Target, a demethylmenaquinone methyltransferase from Pseudomonadota (possibly one domain of it): MTMHEQPYRQNPLLRLSYSLIAPLYDAVIERPMRRARQRSLGALPIDECKRVLISGVGTGLDLPWLPAKHHYTALDFNPAMLARARPRSEKMVVQFVLGDSMALPFPDEHFDHVILHLIVAVVPEPQRCLGEAARVLKPGGTIILFDKFLQPQQRAPLRRLFNAITRRIATRMDVVFEEVLRSAPGLEVVSDTPMLGNGWFRAILLRKTAE

Starting design, a 73-residue minibinder: MKREIEIEILKYLAKLMKNPSISYDELIEKLKKKFKKKIEIIELKNLYGKIPLNEDGNIYVVFKKKPFFIIIK

This is the structural model for those sequences.
């Protein structure tokens, strides 16, 4: 979240500065991020009714762009986020679940698709988040993943040191997708498309093998 | 409206969960006291109980590894 606590509301000078920056922020950050997420969601089918899990729905920014035919389950561990997401789900079939993406309260092989937008690099154990998504996914189903990841060839000891020093990181700057994938056997990469930040953000489509 | 009550429940849960020491039983008790006849709470023995998901006005909650439904009447 780029503007957490929104300190401009408590300081008139910050409020003025934010007003001057807001149009640039919309053009440089918010709109491209929205477009990237919409492209990622394009992997969902549009002419069938499927069971779709949104693991880590947040405030529901994706909800208006989802095909309406599916039956959605939208999970977040923060009830304030679900409260903000609820108004965005008016025209869709969605069940809200207050729960943990690293311990999904669903049976094995229940969903046709799982959406992991901006969650894998946020949780304390990315491998558990991906592993649970794989567990609840039907064989042949897909995981639609969009997040920021460190490239495998990047030697970023400063980023790893930075995460260790802060320890209060709300997001993981050192998550390498290929390392997380190794903890979830039975998933294969269907596509891996670089997005914002010269490929820092990636749209990855995974499929669960039929075994 | 059931949607408005659903949002109120979620906001109240957010308020309660600001206290990291709140117990499961205390959470249930405060929900029942706050919403009284507007809700029914069904506690489940396991994560996938017999209560159907995806019904209007229902919130599926897993708190401290214990699942329950909130049904809006």
């Amino acid at each position: 979240m780029t503007m957490h606590e929104q300190p401009y509301r408590q300081n008139p000078l910050l409020r003025l500065s934010y007003s001057l920056i807001a149009p640039l922020y919309d053009a440089v950050i918010e709109r491209p991020m929205r477009r990237a997420r919409q492209r990622s969601l394009g992997a969902l089918p549009i002419d069938e009714c499927k069971r779709v899990l949104i693991s880590g729905v947040g405030t529901g920014l994706d909800l208006p762009w989802l095909p309406a035919k599916h039956h959605y389950t939208a999970l977040d561990f923060n009830p304030a986020m679900l409260a903000r997401a609820r108004p965005r789900s008016e025209k869709m079939v969605v069940q809200f679940v207050l729960g943990d993406s690293m311990a999904l309260p669903f049976p094995d092989e229940h969903f046709d698709h799982v959406i992991l937008h901006l969650i894998v690099a946020v949780v304390p154990e990315p491998q558990r988040c991906l592993g649970e998504a794989a567990r609840v996914l039907k064989p042949g189903g897909t995981i639609i993943l969009f997040d920021k990841f460190l490239q495998p060839q990047q030697r970023a000891p400063l980023r790893r040191l930075f995460n260790a020093i802060t320890r209060r990181i709300a997001t993981r700057m050192d998550v390498v997708f290929e390392e997380v994938l190794r903890s979830a056997p039975g998933l294969e990469v269907v596509s891996d498309t670089p997005m914002l930040g010269n490929g820092w953000f990636r749209a990855i489509l995974l499929r669960k093998t039929a075994e | 409206m059931k949607r408005e009550i659903e949002i109120e429940i979620l906001k109240y849960l957010a308020k309660l969960m600001k206290n990291p020491s709140i117990s499961y039983d205390e959470l249930i008790e405060k929900l029942k006291k706050k919403f009284k006849k507007k809700i029914e709470i069904i506690e489940l023995k396991n994560l996938y109980g017999k209560i159907p998901l995806n019904e209007d006005g229902n919130i599926y909650v897993v708190f401290k590894k214990k699942p329950f439904f909130i049904i809006i009447k």

The site spans a helical patch of the target (P79 to P87), a strand (Q95 to L98) and a loop around P105. The binder lays its first helix on the helical patch and pairs its second strand with the target's strand, while binder loop residues L47 and Y48 rest on the target's loop. All structures and binding effects here are model predictions, and experiments might show otherwise. Each trial is compared with the reference, the best design up to that point.

In trial 1, the L10F variant's engagement with the target likely intensifies. In the binder's first helix, L10 lies against target L82 and A83. Phenylalanine keeps both and also reaches target F96, so the larger ring probably fills the hydrophobic space between the target's helix and strand more fully. Although binder N54 loses its hydrogen bond to the target at Q95, this variant becomes the reference.

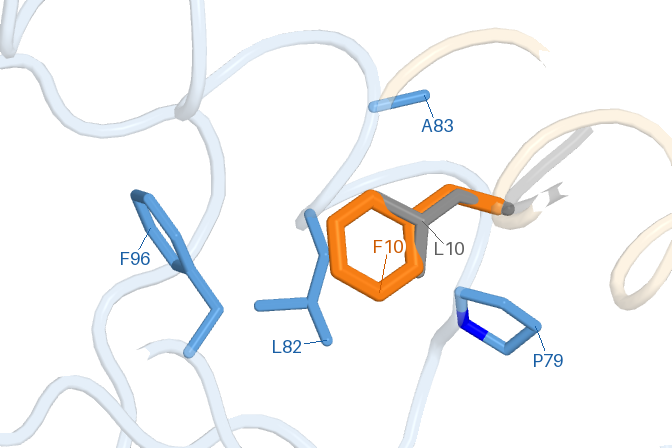
L10F beside target P79, L82, A83 and F96, with the old side chain gray, the new one orange and target residues blue. Dashes in these pictures mark polar contacts in a single prediction; the description keeps to bonds found in a majority of the models.

In the event of N58E, trial 2, affinity for the target will probably stay put. This residue of the binder's second strand only grazes target Q95 as asparagine, and Q95 and F96 as glutamate. The added charge finds no partner, and N58 is retained.

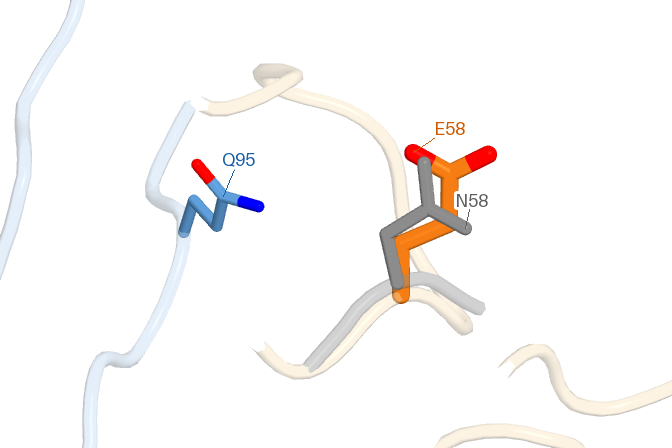
N58E beside target Q95.

Predicted binding under F10Q, trial 3, is severely impaired. The variant cannot be placed on the target with confidence, so its contacts are unknown. A polar amide is presumably a poor substitute for the ring amid target L82, A83 and F96, where it would shed water with little to bond to. F10 stays.

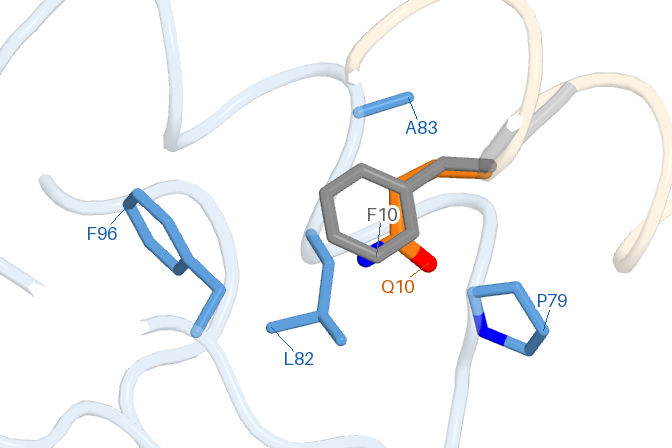
F10Q with target P79, L82, A83 and F96.

In trial 4, the L47K variant's engagement likely remains steady. The binder's loop leucine leans on target P105, whereas lysine makes no lasting contact. That hydrophobic touch appears dispensable on its own, and the reference is unchanged.

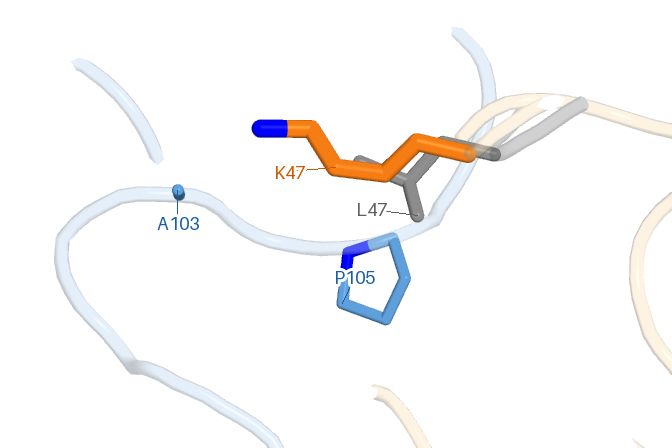
L47K near target A103 and P105.

With L13Y/I59L/V61M in trial 5, affinity will probably fall sharply. In the binder's helix, Y13 adds target L98 to the P79 contact that leucine made. In its strand, position 59 still skims target F96 and position 61 still meets L98. However, binder M17 leaves P79, and binder Y60 loses its backbone hydrogen bond to F96. Two larger side chains converging on L98 may crowd the interface, though no single replacement can be blamed. None is kept.

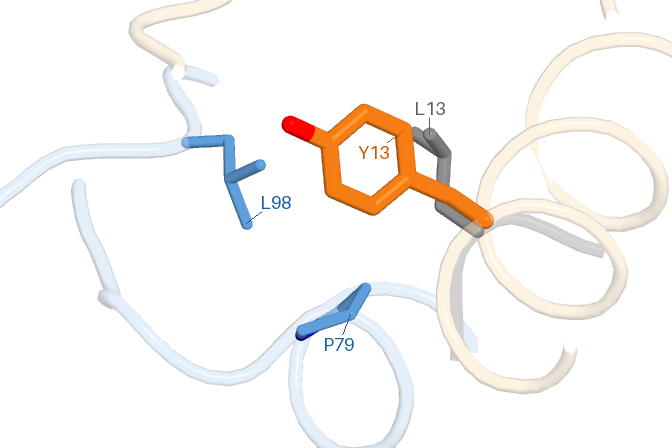
L13Y beside target P79 and L98.

Under I7Q, trial 6, modelled binding is impaired. Isoleucine in the binder's helix covers target R86 and P87; glutamine instead touches A83 and hydrogen-bonds to its backbone. The binder also loses the contact of L47 with P105 and the backbone bond from Y60 to F96. The new polar bond apparently does not repay the lost nonpolar packing, so I7 remains.

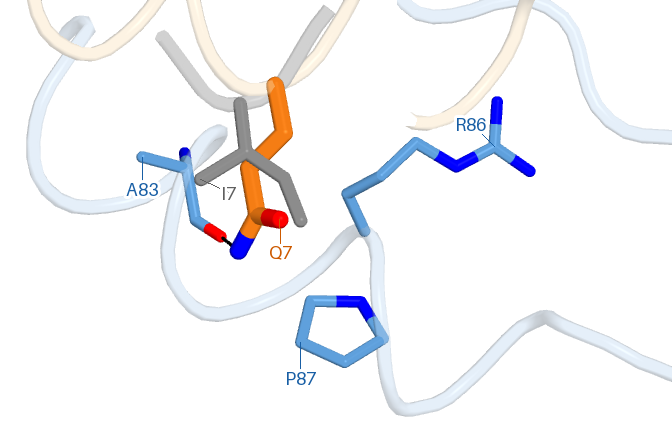
I7Q with target A83, R86 and P87.

In trial 7, the Y48K/K50E/Y60K variant's engagement likely strengthens. In the binder's loop, Y48 rested on target F106; lysine lies along F106 and P107 and forms a salt bridge with D108, albeit near the like charge of R135. Binder position 50, previously without a stable contact, now meets target P107 and hydrogen-bonds to H110.

On the binder's strand, K60 gives up tyrosine's contact with F106 but keeps the packing on V97 and P105 and the backbone bonds to F96 and L98. It adds a hydrogen bond to the P105 backbone, and binder N58 gains one to target Q95. Lysine can offer both a nonpolar stem and a donor at its tip, but this trial cannot apportion credit. All three replacements enter the reference.

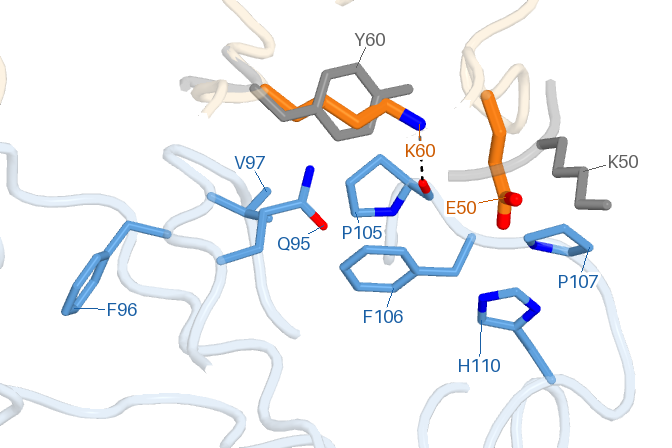
Y60K and K50E with target V97, P105, F106, P107 and H110.

Given K15E/N54E/K65G in trial 8, affinity will probably hold level. Binder positions 15, in the helix, and 65, in a loop, have no persistent target contact before or after. Loop residue 54 goes from no stable contact to brushing target V93 and Q95. These positions seem peripheral, and the replacements are dropped.

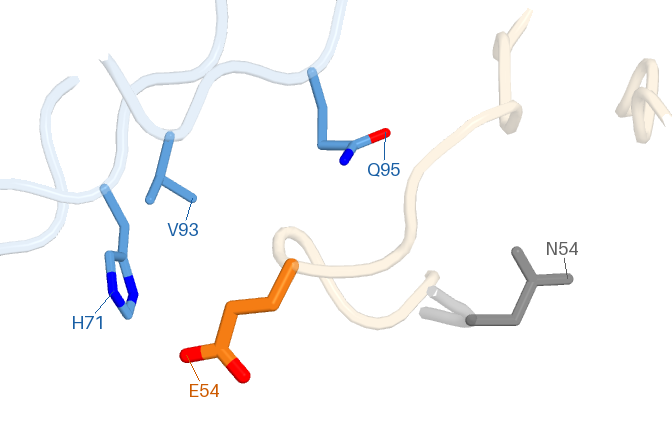
N54E near target H71, V93 and Q95, with the old binder laid onto the new pose.

Computed binding under L13E/I59V/K60E, trial 9, is greatly weakened, and no reliable pose emerges. Glutamates replace both the helix leucine that touched target P79 and the strand lysine that bonded to the P105 backbone, while valine shortens a residue that only skimmed F96. Acidic groups plausibly suit neither a nonpolar patch nor a backbone carbonyl, but their effects cannot be separated here. The reference stands.

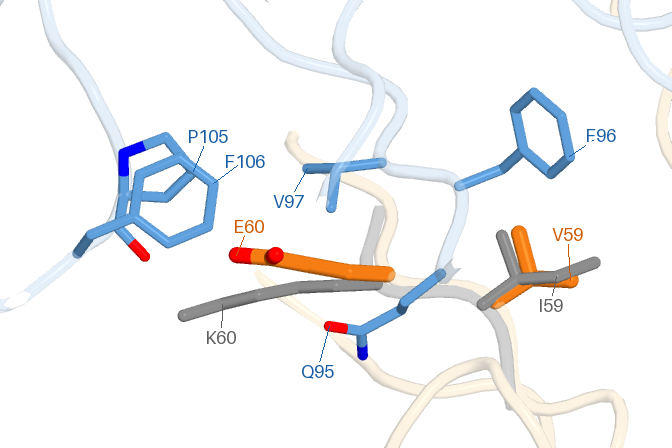
K60E and I59V with target F96, V97, P105 and F106, the variant laid onto the earlier design's pose.

In trial 10, the I51P variant's engagement likely stays much the same. Isoleucine in this binder loop has no stable target contact, and proline only brushes target Q95. The loop seems to tolerate the stiffer backbone without profiting from it, so I51 is retained.

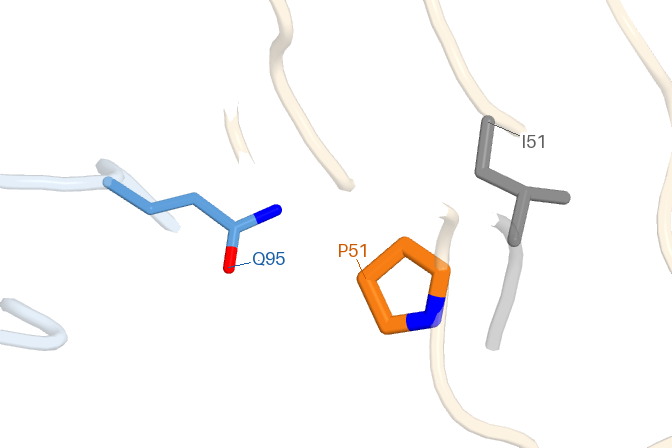
I51P near target Q95.

In the event of E6D/E50K/K60H, trial 11, affinity will probably decrease steeply. The shorter D6 in the binder's helix keeps the salt bridge to target R86, but K50 loses the contacts with P107 and H110. H60 preserves strand pairing and packing on V97 and P105, without lysine's bond to the P105 backbone. The pose shifts, with binder L47 leaving P105 and K48 leaving F106. Histidine may be too short and rigid to stand in for lysine, although the other replacements could contribute. None is adopted.

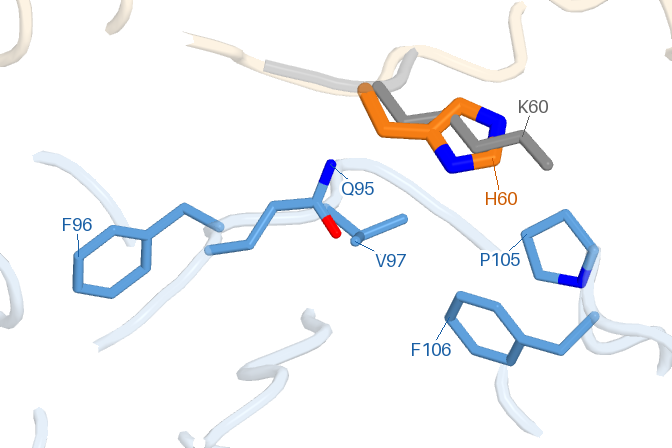
K60H with target F96, V97, P105 and F106.

Predicted binding under K48Y/E50K/F63Y, trial 12, is preserved. Binder Y48 trades the D108 salt bridge for packing that extends to target P105 and R135, with a hydrogen bond to R135. K50 again loses P107 and H110, and strand position 63 has no lasting contact either way. Since two replacements from trial 7 are undone at no evident cost, K60 is the likeliest source of that gain, provided F63Y is neutral. The reference is unchanged.

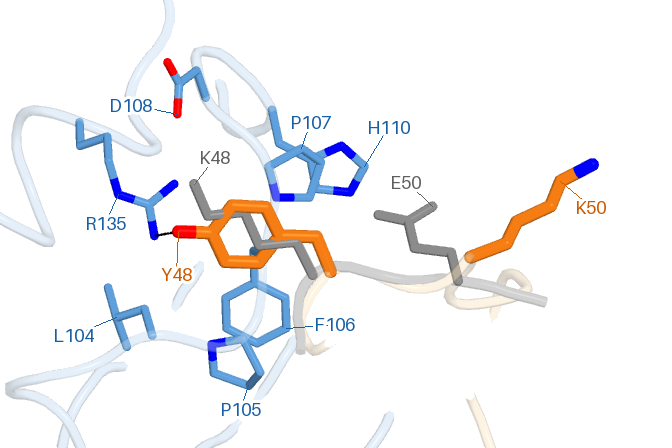
K48Y and E50K with target P105, F106, P107, D108, H110 and R135.

In trial 13, the V62F variant's engagement likely fades markedly. Like valine, phenylalanine on the binder's strand keeps the backbone bond to target L98 and touches P105. Yet binder L47 and K48 lose their contacts with P105 and F106, respectively. The ring is probably too bulky here and pushes the binder's loop away from the target's, so V62 stays.

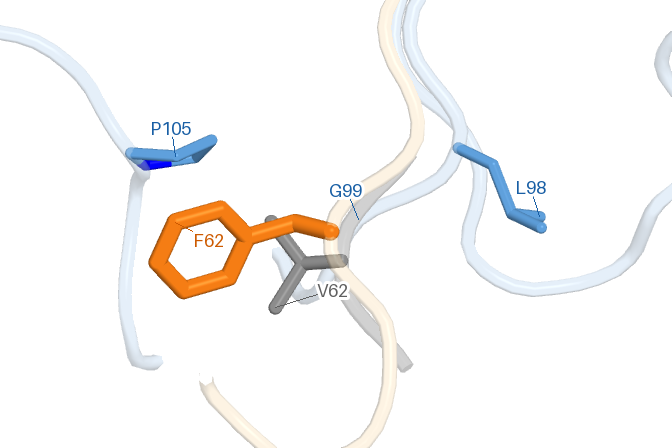
V62F beside target L98, G99 and P105.

With K15E alone in trial 14, affinity will probably not move. Neither side chain at this position of the binder's helix holds a contact with the target, which would explain why reversing the charge matters so little. K15 is retained.

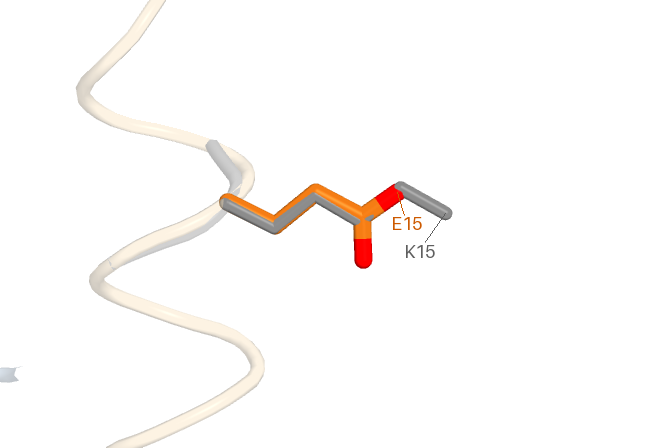
K15E, with no target residue close enough to be drawn.

Under F10L/K48Y/K60Y, trial 15, binding is expected to weaken. Binder L10 still touches target L82, A83 and F96, so the contacts alone do not distinguish it from phenylalanine. Y48 lies on P105, F106 and R135 without the D108 salt bridge, and Y60 pairs with the target's strand but lacks the bond to the P105 backbone. Binder I51 gains F106, while N58 loses its bond to Q95. Trials 1 and 12 suggest that the cost lies mainly at positions 10 and 60. The variant is set aside.

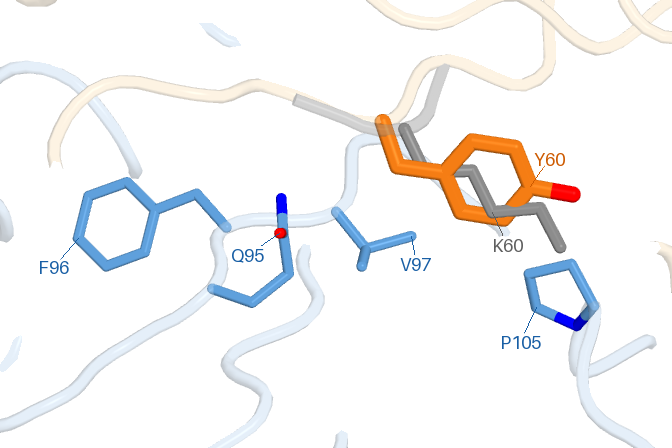
K60Y with target Q95, F96, V97 and P105.

In trial 16, the E6D/L13I/K60E variant's engagement likely drops substantially. Binder D6 maintains the salt bridge with target R86, and I13 touches L98 as well as P79. E60 keeps V97 and the backbone bond to L98, but loses the backbone bond to F96 and all contact with P105. The pose moves, again drawing binder L47 off P105 and K48 off F106. Glutamate cannot donate a hydrogen bond to a carbonyl, which may explain part of the loss, though K60E is never tested alone. These replacements are not kept.

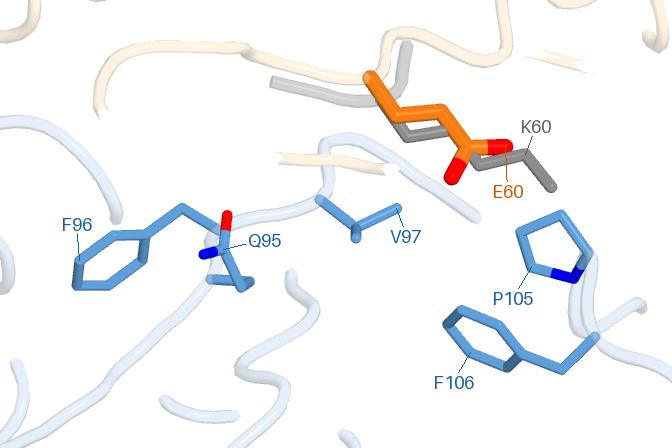
K60E with target F96, V97, P105 and F106.

The best design overall is the reference from trial 7, carrying L10F/Y48K/K50E/Y60K. It is predicted to bind far better than the starting design, with a confidently modelled interface.

Final design: MKREIEIEIFKYLAKLMKNPSISYDELIEKLKKKFKKKIEIIELKNLKGEIPLNEDGNIKVVFKKKPFFIIIK

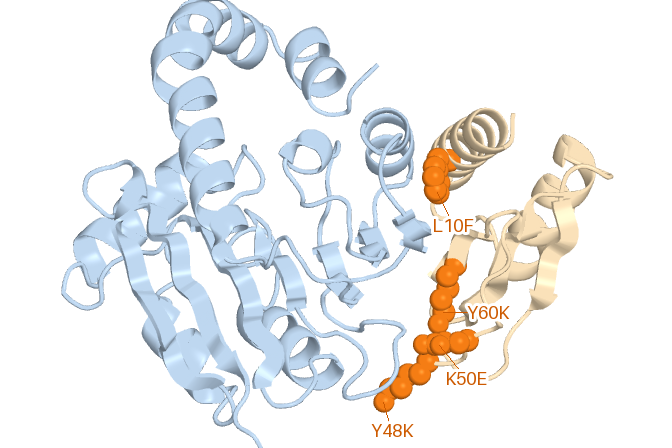
The final complex, with the target pale blue, the binder pale orange and side chains that differ from the start as orange spheres.

Against this target, the predictions favor a binder helix with a nonpolar face: phenylalanine at position 10 against target L82, A83 and F96, and isoleucine at 7 over R86 and P87. Glutamine is disfavored at both. Binder L13, A14 and M17 cover the area around target P79, and E6 pairs with R86. Every variant altering position 6 or 13 fares much worse, though always alongside other replacements.

The predictions also favor a binder strand that pairs with target F96 and L98. Lysine appears best at position 60, lying along V97 and bonding to the P105 backbone; variants with tyrosine, histidine or glutamate there all fare worse, though none isolates the change. Position 62 is better served by a compact valine than by a bulky ring. Binder positions 48 and 50 accept either lysine with glutamate or tyrosine with lysine, and 15, 47, 51, 54, 58, 63 and 65 tolerate the replacements tried. The main things to avoid are polar groups on the helix's nonpolar face and changes that disturb strand pairing or draw the binder away from target P105 and F106.